# Substitutions in a nanobody against a PqqD family protein

The target was a PqqD family protein from unclassified Candidatus Latescibacteria.

Target sequence: MLRKKIRISREQMLGSRPVRNQVLEWKRKDNKVLIVFRRKQSKSIGFLSKIFHIPEKKVVELDSLGARVWQMCDGQHTVEKMIEALVAENKLEYKEAEVALVQFLKTLAQKRMIAFQVPTQRPRKFESAEDK

Starting nanobody, numbered sequentially: EVQLVESGGGLVQPGGSLRLSCAASGSILRSYPTAWYRQAPGKGRELVAGITPGGSTVYADSVKGRFTISRDNAKNTLYLQMNSLRPEDTAVYYCAFEDGDEEGEPLILYWGQGTLVTVSS

Backbone model:
Amino acid sequence: MLRKKIRISREQMLGSRPVRNQVLEWKRKDNKVLIVFRRKQSKSIGFLSKIFHIPEKKVVELDSLGARVWQMCDGQHTVEKMIEALVAENKLEYKEAEVALVQFLKTLAQKRMIAFQVPTQRPRKFESAEDK
Amino acid sequence: EVQLVESGGGLVQPGGSLRLSCAASGSILRSYPTAWYRQAPGKGRELVAGITPGGSTVYADSVKGRFTISRDNAKNTLYLQMNSLRPEDTAVYYCAFEDGDEEGEPLILYWGQGTLVTVSS
């Protein structure tokens, strides 16, 4: 690949909707989340950028805060909404919550456990207006 | 600016066929992994089929043998040929590309606005 990395703005990050990789098995246990890593045959697909290094450890546990974040990564919550939820639930300052959450989400996305979903713009074009 | 514009959705009978198109900006198809995702009512978006810049393809098990992803780099267009359609294939279909294929980069999915496919039941 010889392309430059597409940069996203803070506004694009806040409006993005994190989504869990569908190939990861996980379950809720009390206020925690257990994520199960398996070496699988190709029975299902998640992201094209697959997890290249499957950990030997079979189970990873997220504490109550990480579990709450993981559960909100359902593709339906914007990062902004997730920050607001954490602020309200934990009496955090908004900027503190934003920095911590975005850093955690980036780590998950680097590991291909989630992806940030960013909508593209569809500006009206003259040619598009003629497509009727 | 990055653009993805899907077209070709519509109403089709079970067992029928439909071809979706996605007009993509610039060199996206040559530069990034691209894919079709779908979202049925009340469900999350799921990967249907993908193609890498090098031409390798992947498919969800539920569509293997029925759907074919392809591209035309000269026209900057990604296609999804859908055959033997079932009511369960009813969804909004989205064209997407993935940025973050380098180690250490957060994975970002860029999405179009979608095109509705309805398979009558």

All structures and changes in binding here were computed, and none was measured.

## Ala35Gly, Ile51Val and Tyr110Thr

The first mutant had glycine in place of Ala35, valine in place of Ile51 and threonine in place of Tyr110. The first two positions only grazed target Leu48, while Tyr110, in CDR3, lay against target Ile6, Ile8 and Val118.

The model said these substitutions weakened the interface, so the starting sequence remained the working design. Thr110 touched target Val118 and Thr120 but neither isoleucine. Threonine was probably too short to cover that hydrophobic patch, though the other substitutions may have contributed.

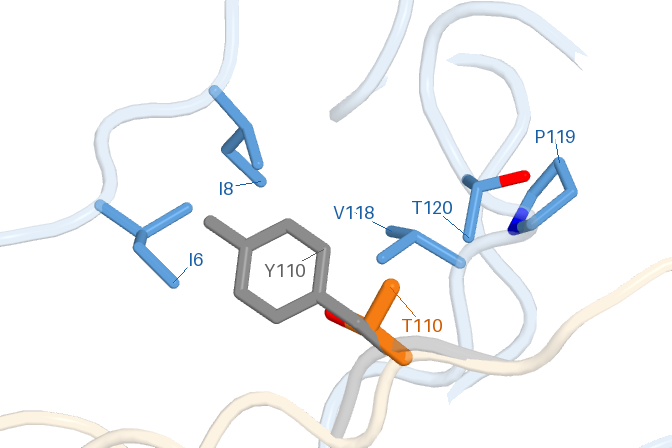
Threonine (orange) in place of Tyr110 (gray), with target Ile6, Ile8, Val118 and Thr120 (blue). These views use one predicted model apiece and draw its polar contacts as dashes; a bond that most other predictions lack is treated as absent in the text.

## Val58Asp and Pro106Asp

Aspartate went in place of both Val58 and Pro106. Val58, in CDR2, had skimmed target Ile45 and Leu48, and Pro106, in CDR3, had rested on target Lys106, Gln110 and Phe116.

Honestly, this mutant looked like a big step backward in the prediction. Asp58 hydrogen-bonded to the backbone of target Gly46 and met Phe47 and Leu48, but the binder shifted and Asp106 kept only target Gln110. Losing the rigid proline may have loosened the loop.

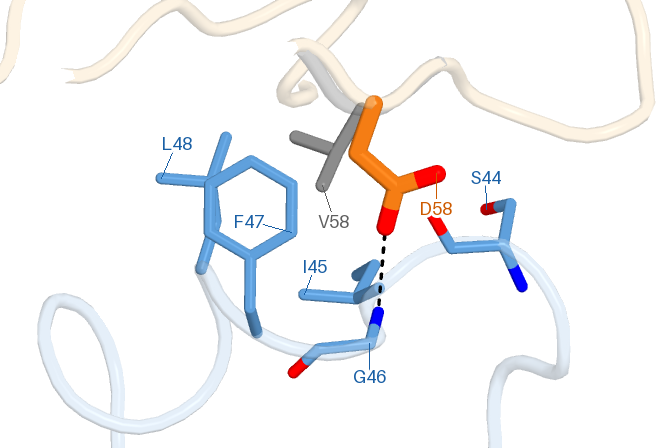
Aspartate in place of Val58 near target Gly46, Phe47 and Leu48, with the old binder laid onto the new pose.

## Ser31Thr and Gly50Val

Next came threonine in place of Ser31, in CDR1, and valine in place of Gly50, in CDR2. The Ser31 backbone had hydrogen-bonded to target Arg3, and Gly50 had brushed target Leu48.

With this pair, the modelled binder appeared to bind less tightly. Thr31 made no lasting contact, Val50 hardly reached target Gly46, and binder Tyr32 and Asp99 let go of target Arg3 and Ile6, respectively. Either branched side chain could have disturbed the neighboring loops.

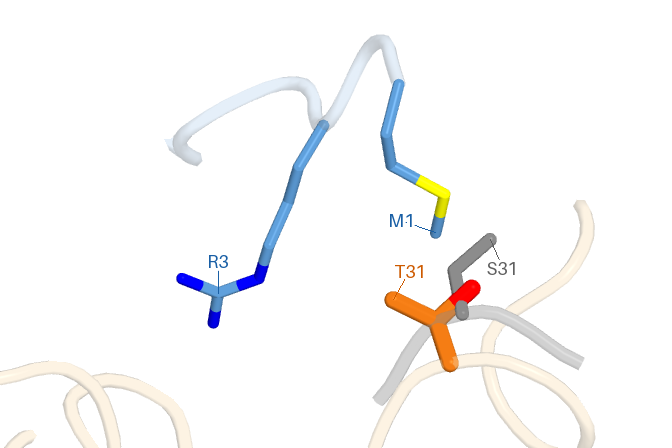
Threonine in place of Ser31, with target Met1 and Arg3.

## Leu109Gly

This mutant carried only glycine in place of Leu109. That CDR3 leucine had paired its backbone with target Phe116 and Val118, as strands do in a sheet, and leaned on target Gln117.

The likely effect was much weaker predicted binding, and no reliable complex emerged. Glycine can form the same backbone hydrogen bonds, so the pairing probably also needed a side chain to pack and restrain the strand.

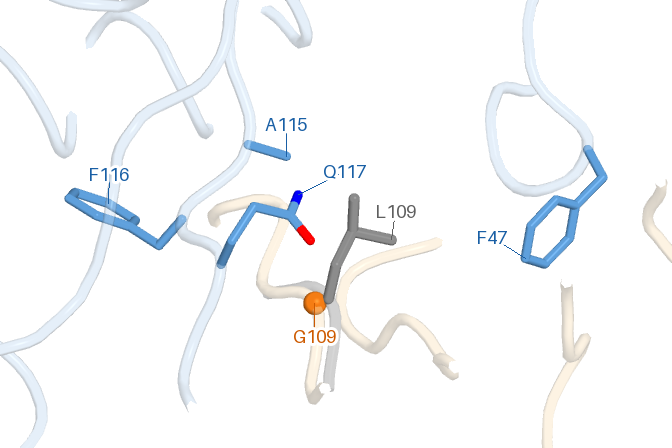
Glycine in place of Leu109, with target Phe47, Ala115, Phe116 and Gln117.

## Gly50Arg, Glu98Gln and Pro106Ser

The substitutions were arginine in place of Gly50, glutamine in place of Glu98 and serine in place of Pro106. Glu98, in CDR3, had nestled against target Phe47 and Leu48, hydrogen-bonding to the Leu48 and Ser49 backbone and the Ser49 side chain. Gly50 had been marginal, and Pro106 had touched target Lys106, Gln110 and Phe116.

Here the trio lowered predicted binding. The binder moved, Arg50 and Gln98 found no steady partners, and Ser106 held only target Gln110. A carboxylate accepts hydrogen bonds on both oxygens, which may suit that target loop better than an amide, but this substitution was not tested alone.

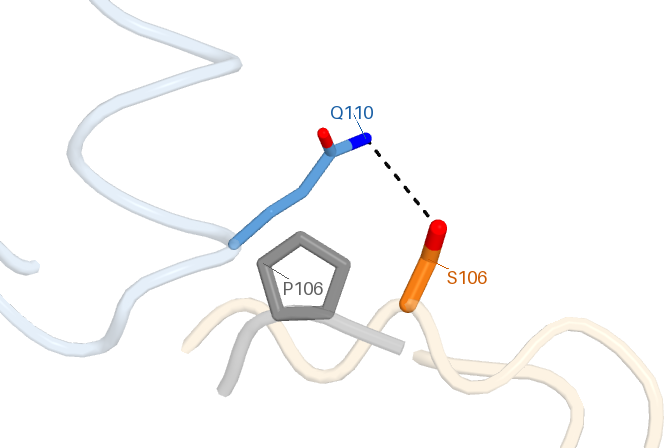
Serine in place of Pro106 near target Gln110, with the old binder laid onto the new pose.

## Leu107Phe

Phenylalanine went in place of Leu107. This CDR3 leucine had sat among target Phe47, Ser49, Arg112 and Ala115, its backbone bonded to target Ala109 and Phe116.

The model said the substitution greatly weakened the interface. In a shifted pose, Phe107 touched only target Arg112, and its backbone bonds were gone. The rigid ring presumably did not fit the space that leucine filled.

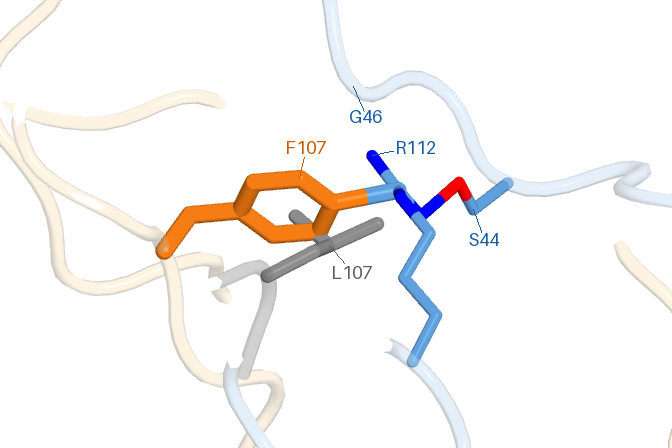
Phenylalanine in place of Leu107 near target Ser44, Gly46 and Arg112, with the old binder laid onto the new pose.

## Ile108Phe

Phenylalanine went in place of Ile108, which had faced target Ile8, Phe116 and Val118.

Honestly, this mutant looked like an improvement in the prediction, and it became the working design. Phe108 kept target Ile8 and Phe116 and traded Val118 for Met13. The longer aromatic side chain probably filled this hydrophobic hollow more fully. Neighboring residues in a strand point opposite ways, which may explain why positions 107 and 108 took the same ring so differently.

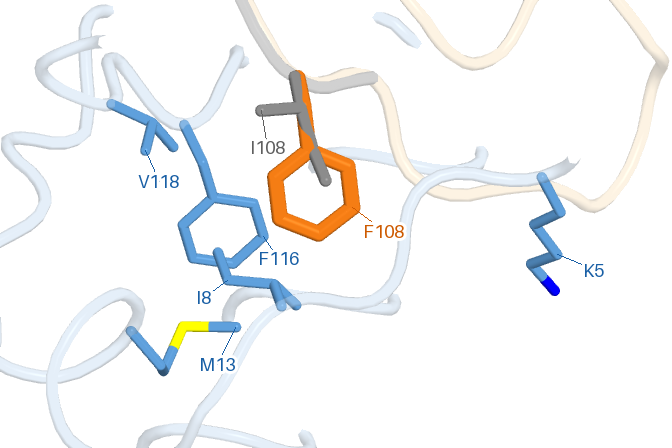
Phenylalanine in place of Ile108, with target Ile8, Met13, Phe116 and Val118.

## Gly50Glu, Tyr59Ala and Phe108Trp

This mutant had glutamate in place of Gly50, alanine in place of Tyr59 and tryptophan in place of Phe108. The two CDR2 residues had just reached target Leu48 and Ile45, respectively, while Phe108 had contacted target Ile8, Met13 and Phe116.

With these substitutions, the modelled binder appeared to bind less tightly. Trp108 kept those partners and added target Val118, Glu50 met target Ser49, and Ala59 had no steady contact. Elsewhere, the binder lost a hydrogen bond to target Gln22 and some packing against Gln117. The contacts did not single out a cause.

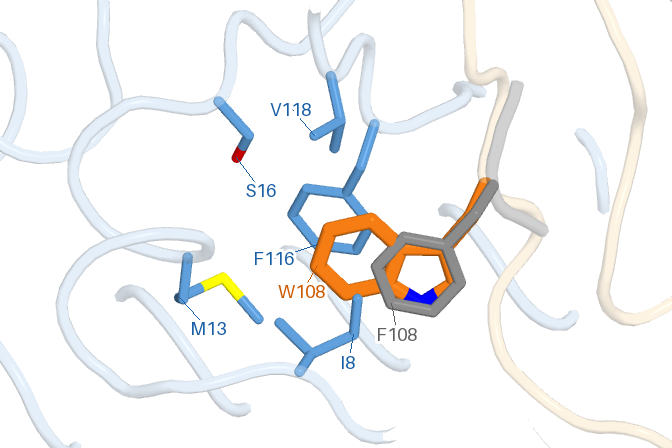
Tryptophan in place of Phe108, with target Ile8, Met13, Phe116 and Val118.

## Ser31Gly and Leu109Thr

Glycine went in place of Ser31 and threonine in place of Leu109. In the working design, Ser31 touched target Arg3, and Leu109 lay against target Ala115 and Gln117 alongside its strand pairing.

The likely effect, as computed, was much weaker binding. Gly31 scarcely reached target Arg3. Thr109 kept the backbone bonds but lost the packing, and binder Leu107 lost its bond to target Ala109. This fit a need for a sizable hydrophobic side chain at 109, although Gly31 may have shared the blame.

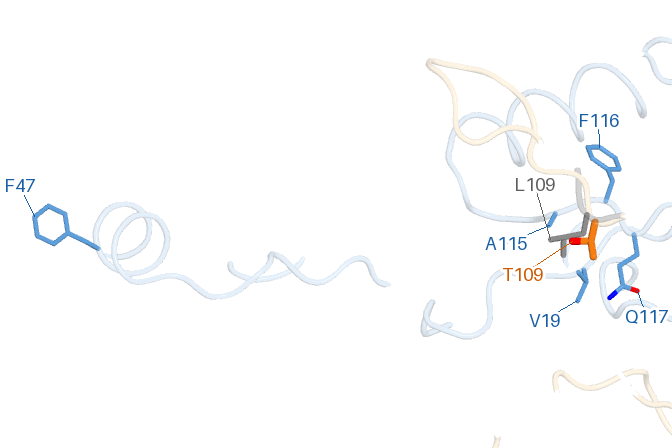
Threonine in place of Leu109, with target Phe47, Ala115, Phe116 and Gln117.

## Glu102Asp, Phe108Asn and Tyr110Ala

CDR3 received aspartate in place of Glu102, asparagine in place of Phe108 and alanine in place of Tyr110. The Glu102 backbone had bonded to target Arg112, and the two rings together had covered target Ile6, Ile8, Met13, Phe116 and Val118.

Here the substitutions sharply lowered predicted binding, and the binder could not be placed with confidence. Stripping both rings from a hydrophobic surface was a plausible cause.

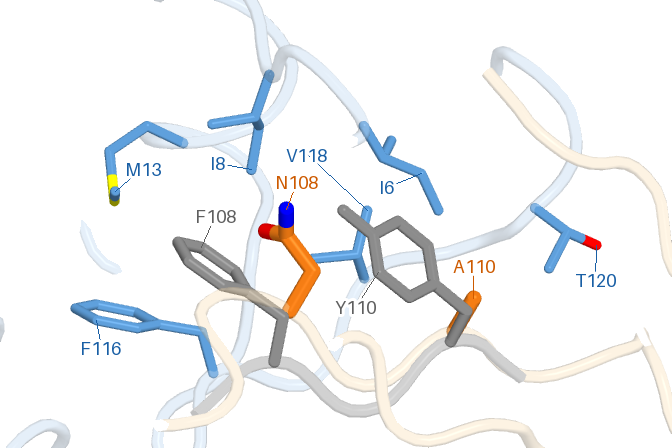
Asparagine in place of Phe108 and alanine in place of Tyr110, laid onto the earlier pose, with target Ile6, Met13, Phe116 and Val118.

## Glu103Asn and Glu105Asp

Also in CDR3, asparagine went in place of Glu103 and aspartate in place of Glu105. Glu103 had touched target Phe52, and Glu105 had made a salt bridge to target Lys5 and a backbone bond to target Arg112.

The model said the pair left the interface about as strong as before, and neither was carried forward. Asn103 lost its contact, and Asp105 kept only the backbone bond. The salt bridge apparently added little, as is common where water competes for the charges.

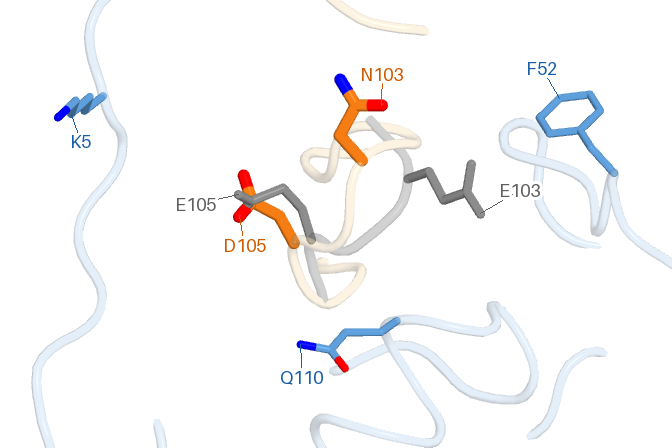
Aspartate in place of Glu105 and asparagine in place of Glu103, with target Lys5, Phe52 and Gln110.

## Asp99Tyr and Glu105Asp

This mutant combined tyrosine in place of Asp99 with aspartate in place of Glu105, the partner of target Lys5 and Arg112. Asp99, in CDR3, had only brushed target Arg3 and Ile6.

Honestly, the computed result looked like an improvement, and both substitutions entered the working design. Tyr99 lay against target Ile6 and hydrogen-bonded to its backbone, while Asp105 again gave up the salt bridge. The new packing could explain the gain, though tyrosine was never tested alone.

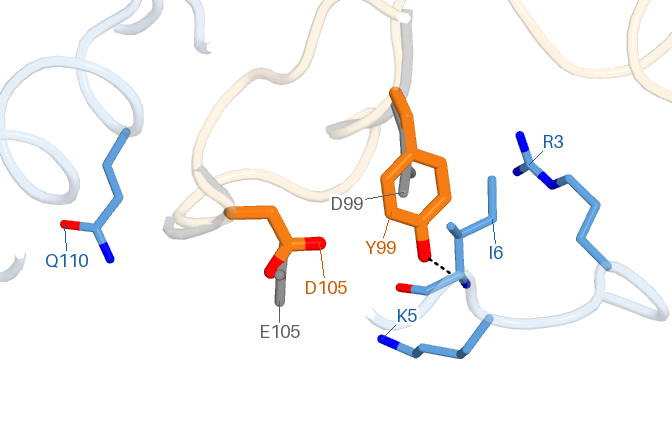
Aspartate in place of Glu105 and tyrosine in place of Asp99, with target Arg3, Lys5, Ile6 and Gln110.

## Glu98Met, Gly100Trp and Glu103His

CDR3 took methionine in place of Glu98, tryptophan in place of Gly100 and histidine in place of Glu103. Glu98 had gripped target Phe47 through Ser49, Gly100 had grazed target Arg112, and Glu103 had contacted target Phe52 and His53.

The likely effect was far weaker predicted binding, with no trustworthy pose to inspect. Methionine could not have reproduced the carboxylate's hydrogen bonds, and tryptophan may have crowded the loop.

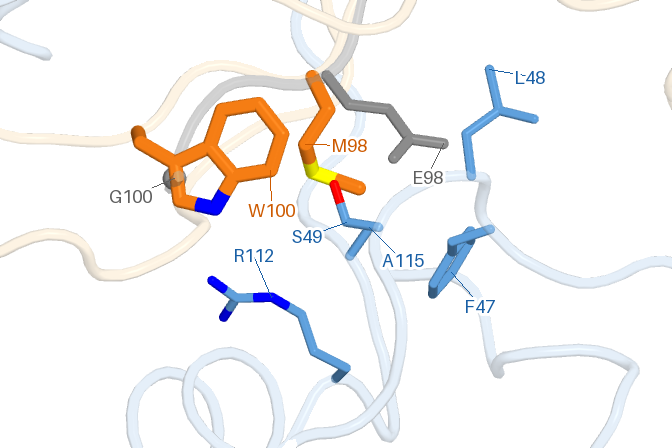
Methionine in place of Glu98 and tryptophan in place of Gly100, laid onto the earlier pose, with target Phe47, Leu48, Ser49 and Arg112.

## Glu98Leu, Pro106Ser and Tyr110Phe

Leucine went in place of Glu98, serine in place of Pro106 and phenylalanine in place of Tyr110. Glu98 had bonded to target Leu48 and Ser49, Pro106 had met target Lys106 and Gln110, and Tyr110 had covered target Ile6, Val118 and Thr120.

With these three, the modelled binder appeared to bind much less tightly. The pose changed, Leu98 moved to target Phe52, and Ser106 made only glancing contacts. Phe110 kept the tyrosine's partners, so the loss more plausibly arose at 98 or 106.

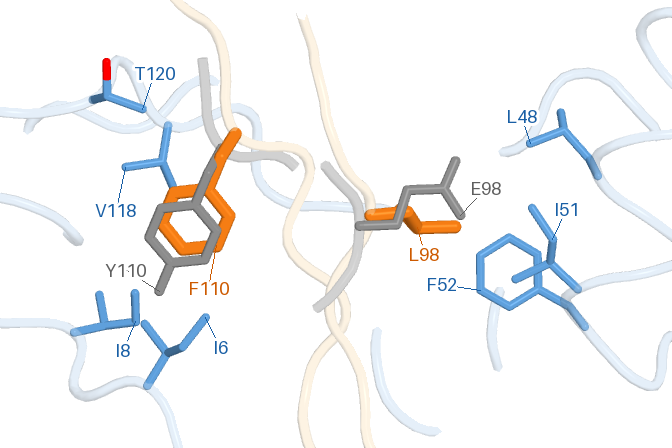
Phenylalanine in place of Tyr110 and leucine in place of Glu98, with target Ile6, Leu48, Phe52 and Val118.

## Tyr110His

The sole substitution was histidine in place of Tyr110, whose ring had spanned target Ile6, Val118 and Thr120.

Here histidine lowered predicted binding. It retained only target Val118, suggesting that a smaller, more polar ring covered this patch poorly, much as threonine had.

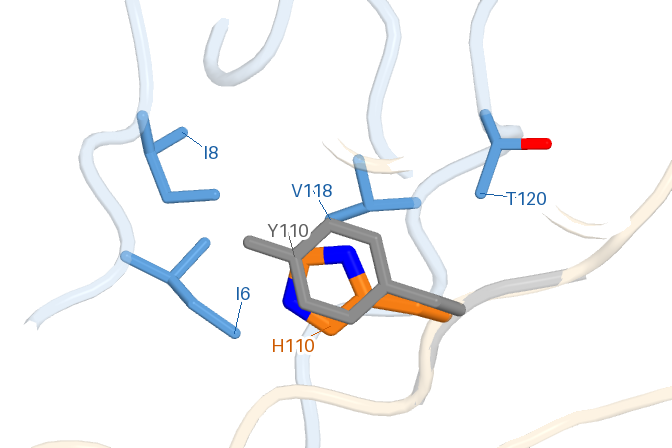
Histidine in place of Tyr110, with target Ile6, Ile8, Val118 and Thr120.

## Ile51Thr, Gly104Gln and Leu109Ile

This mutant had threonine in place of Ile51, glutamine in place of Gly104 and isoleucine in place of Leu109. Binder Ile51 had skimmed target Leu48, the Gly104 backbone had bonded to target Gln110, and Leu109 had paired with the target strand and touched Gln117.

The model said the substitutions strengthened the interface, and all three were kept. Ile109 preserved the pairing and settled against target Phe47 and Ala115, while Thr51 and Gln104 made only faint contacts. Binder Glu102 regained its backbone bond to target Arg112. Isoleucine favors strands and offers hydrophobic bulk that glycine and threonine lack, which may have helped, but its share was not isolated.

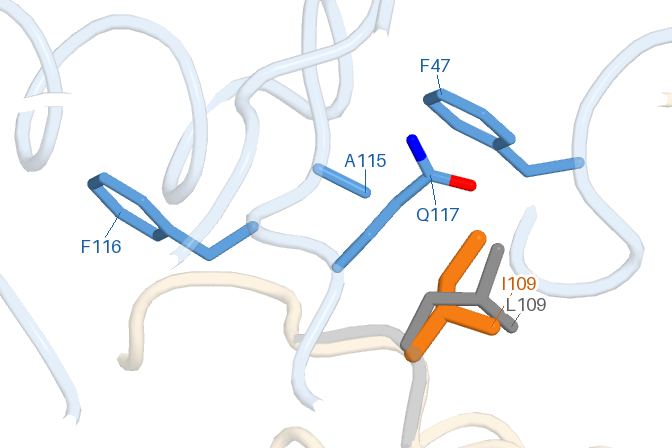
Isoleucine in place of Leu109, with target Phe47, Ala115, Phe116 and Gln117.

## The resulting design and what the target wants

That mutant was the best overall, with a confidently modelled interface and far better predicted binding than the start. It carried Thr51, Tyr99, Gln104, Asp105, Phe108 and Ile109.

Final sequence: EVQLVESGGGLVQPGGSLRLSCAASGSILRSYPTAWYRQAPGKGRELVAGTTPGGSTVYADSVKGRFTISRDNAKNTLYLQMNSLRPEDTAVYYCAFEYGDEEQDPLFIYWGQGTLVTVSS

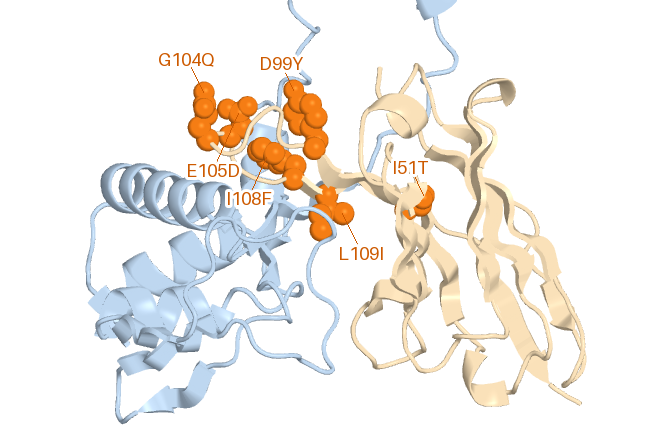
The whole final complex, with the target pale blue, the binder pale orange and side chains that differ from the start as orange spheres.

The predictions favored a binder whose residues 107 to 111 paired by their backbone with the target around Phe116, Val118 and Thr120. Along that stretch they favored leucine at 107, phenylalanine at 108, isoleucine or leucine at 109 and a large aromatic ring at 110. The best designs also kept Glu98 for the target's Leu48 and Ser49 loop, Pro106 against the target helix and Tyr99 on target Ile6, though that evidence came from combined substitutions.

The predictions argued against a bulky ring at 107, small or more polar replacements at 108 to 110 and, less certainly, any of the tested replacements for Glu98 or Pro106. The salt bridge from binder position 105 appeared dispensable.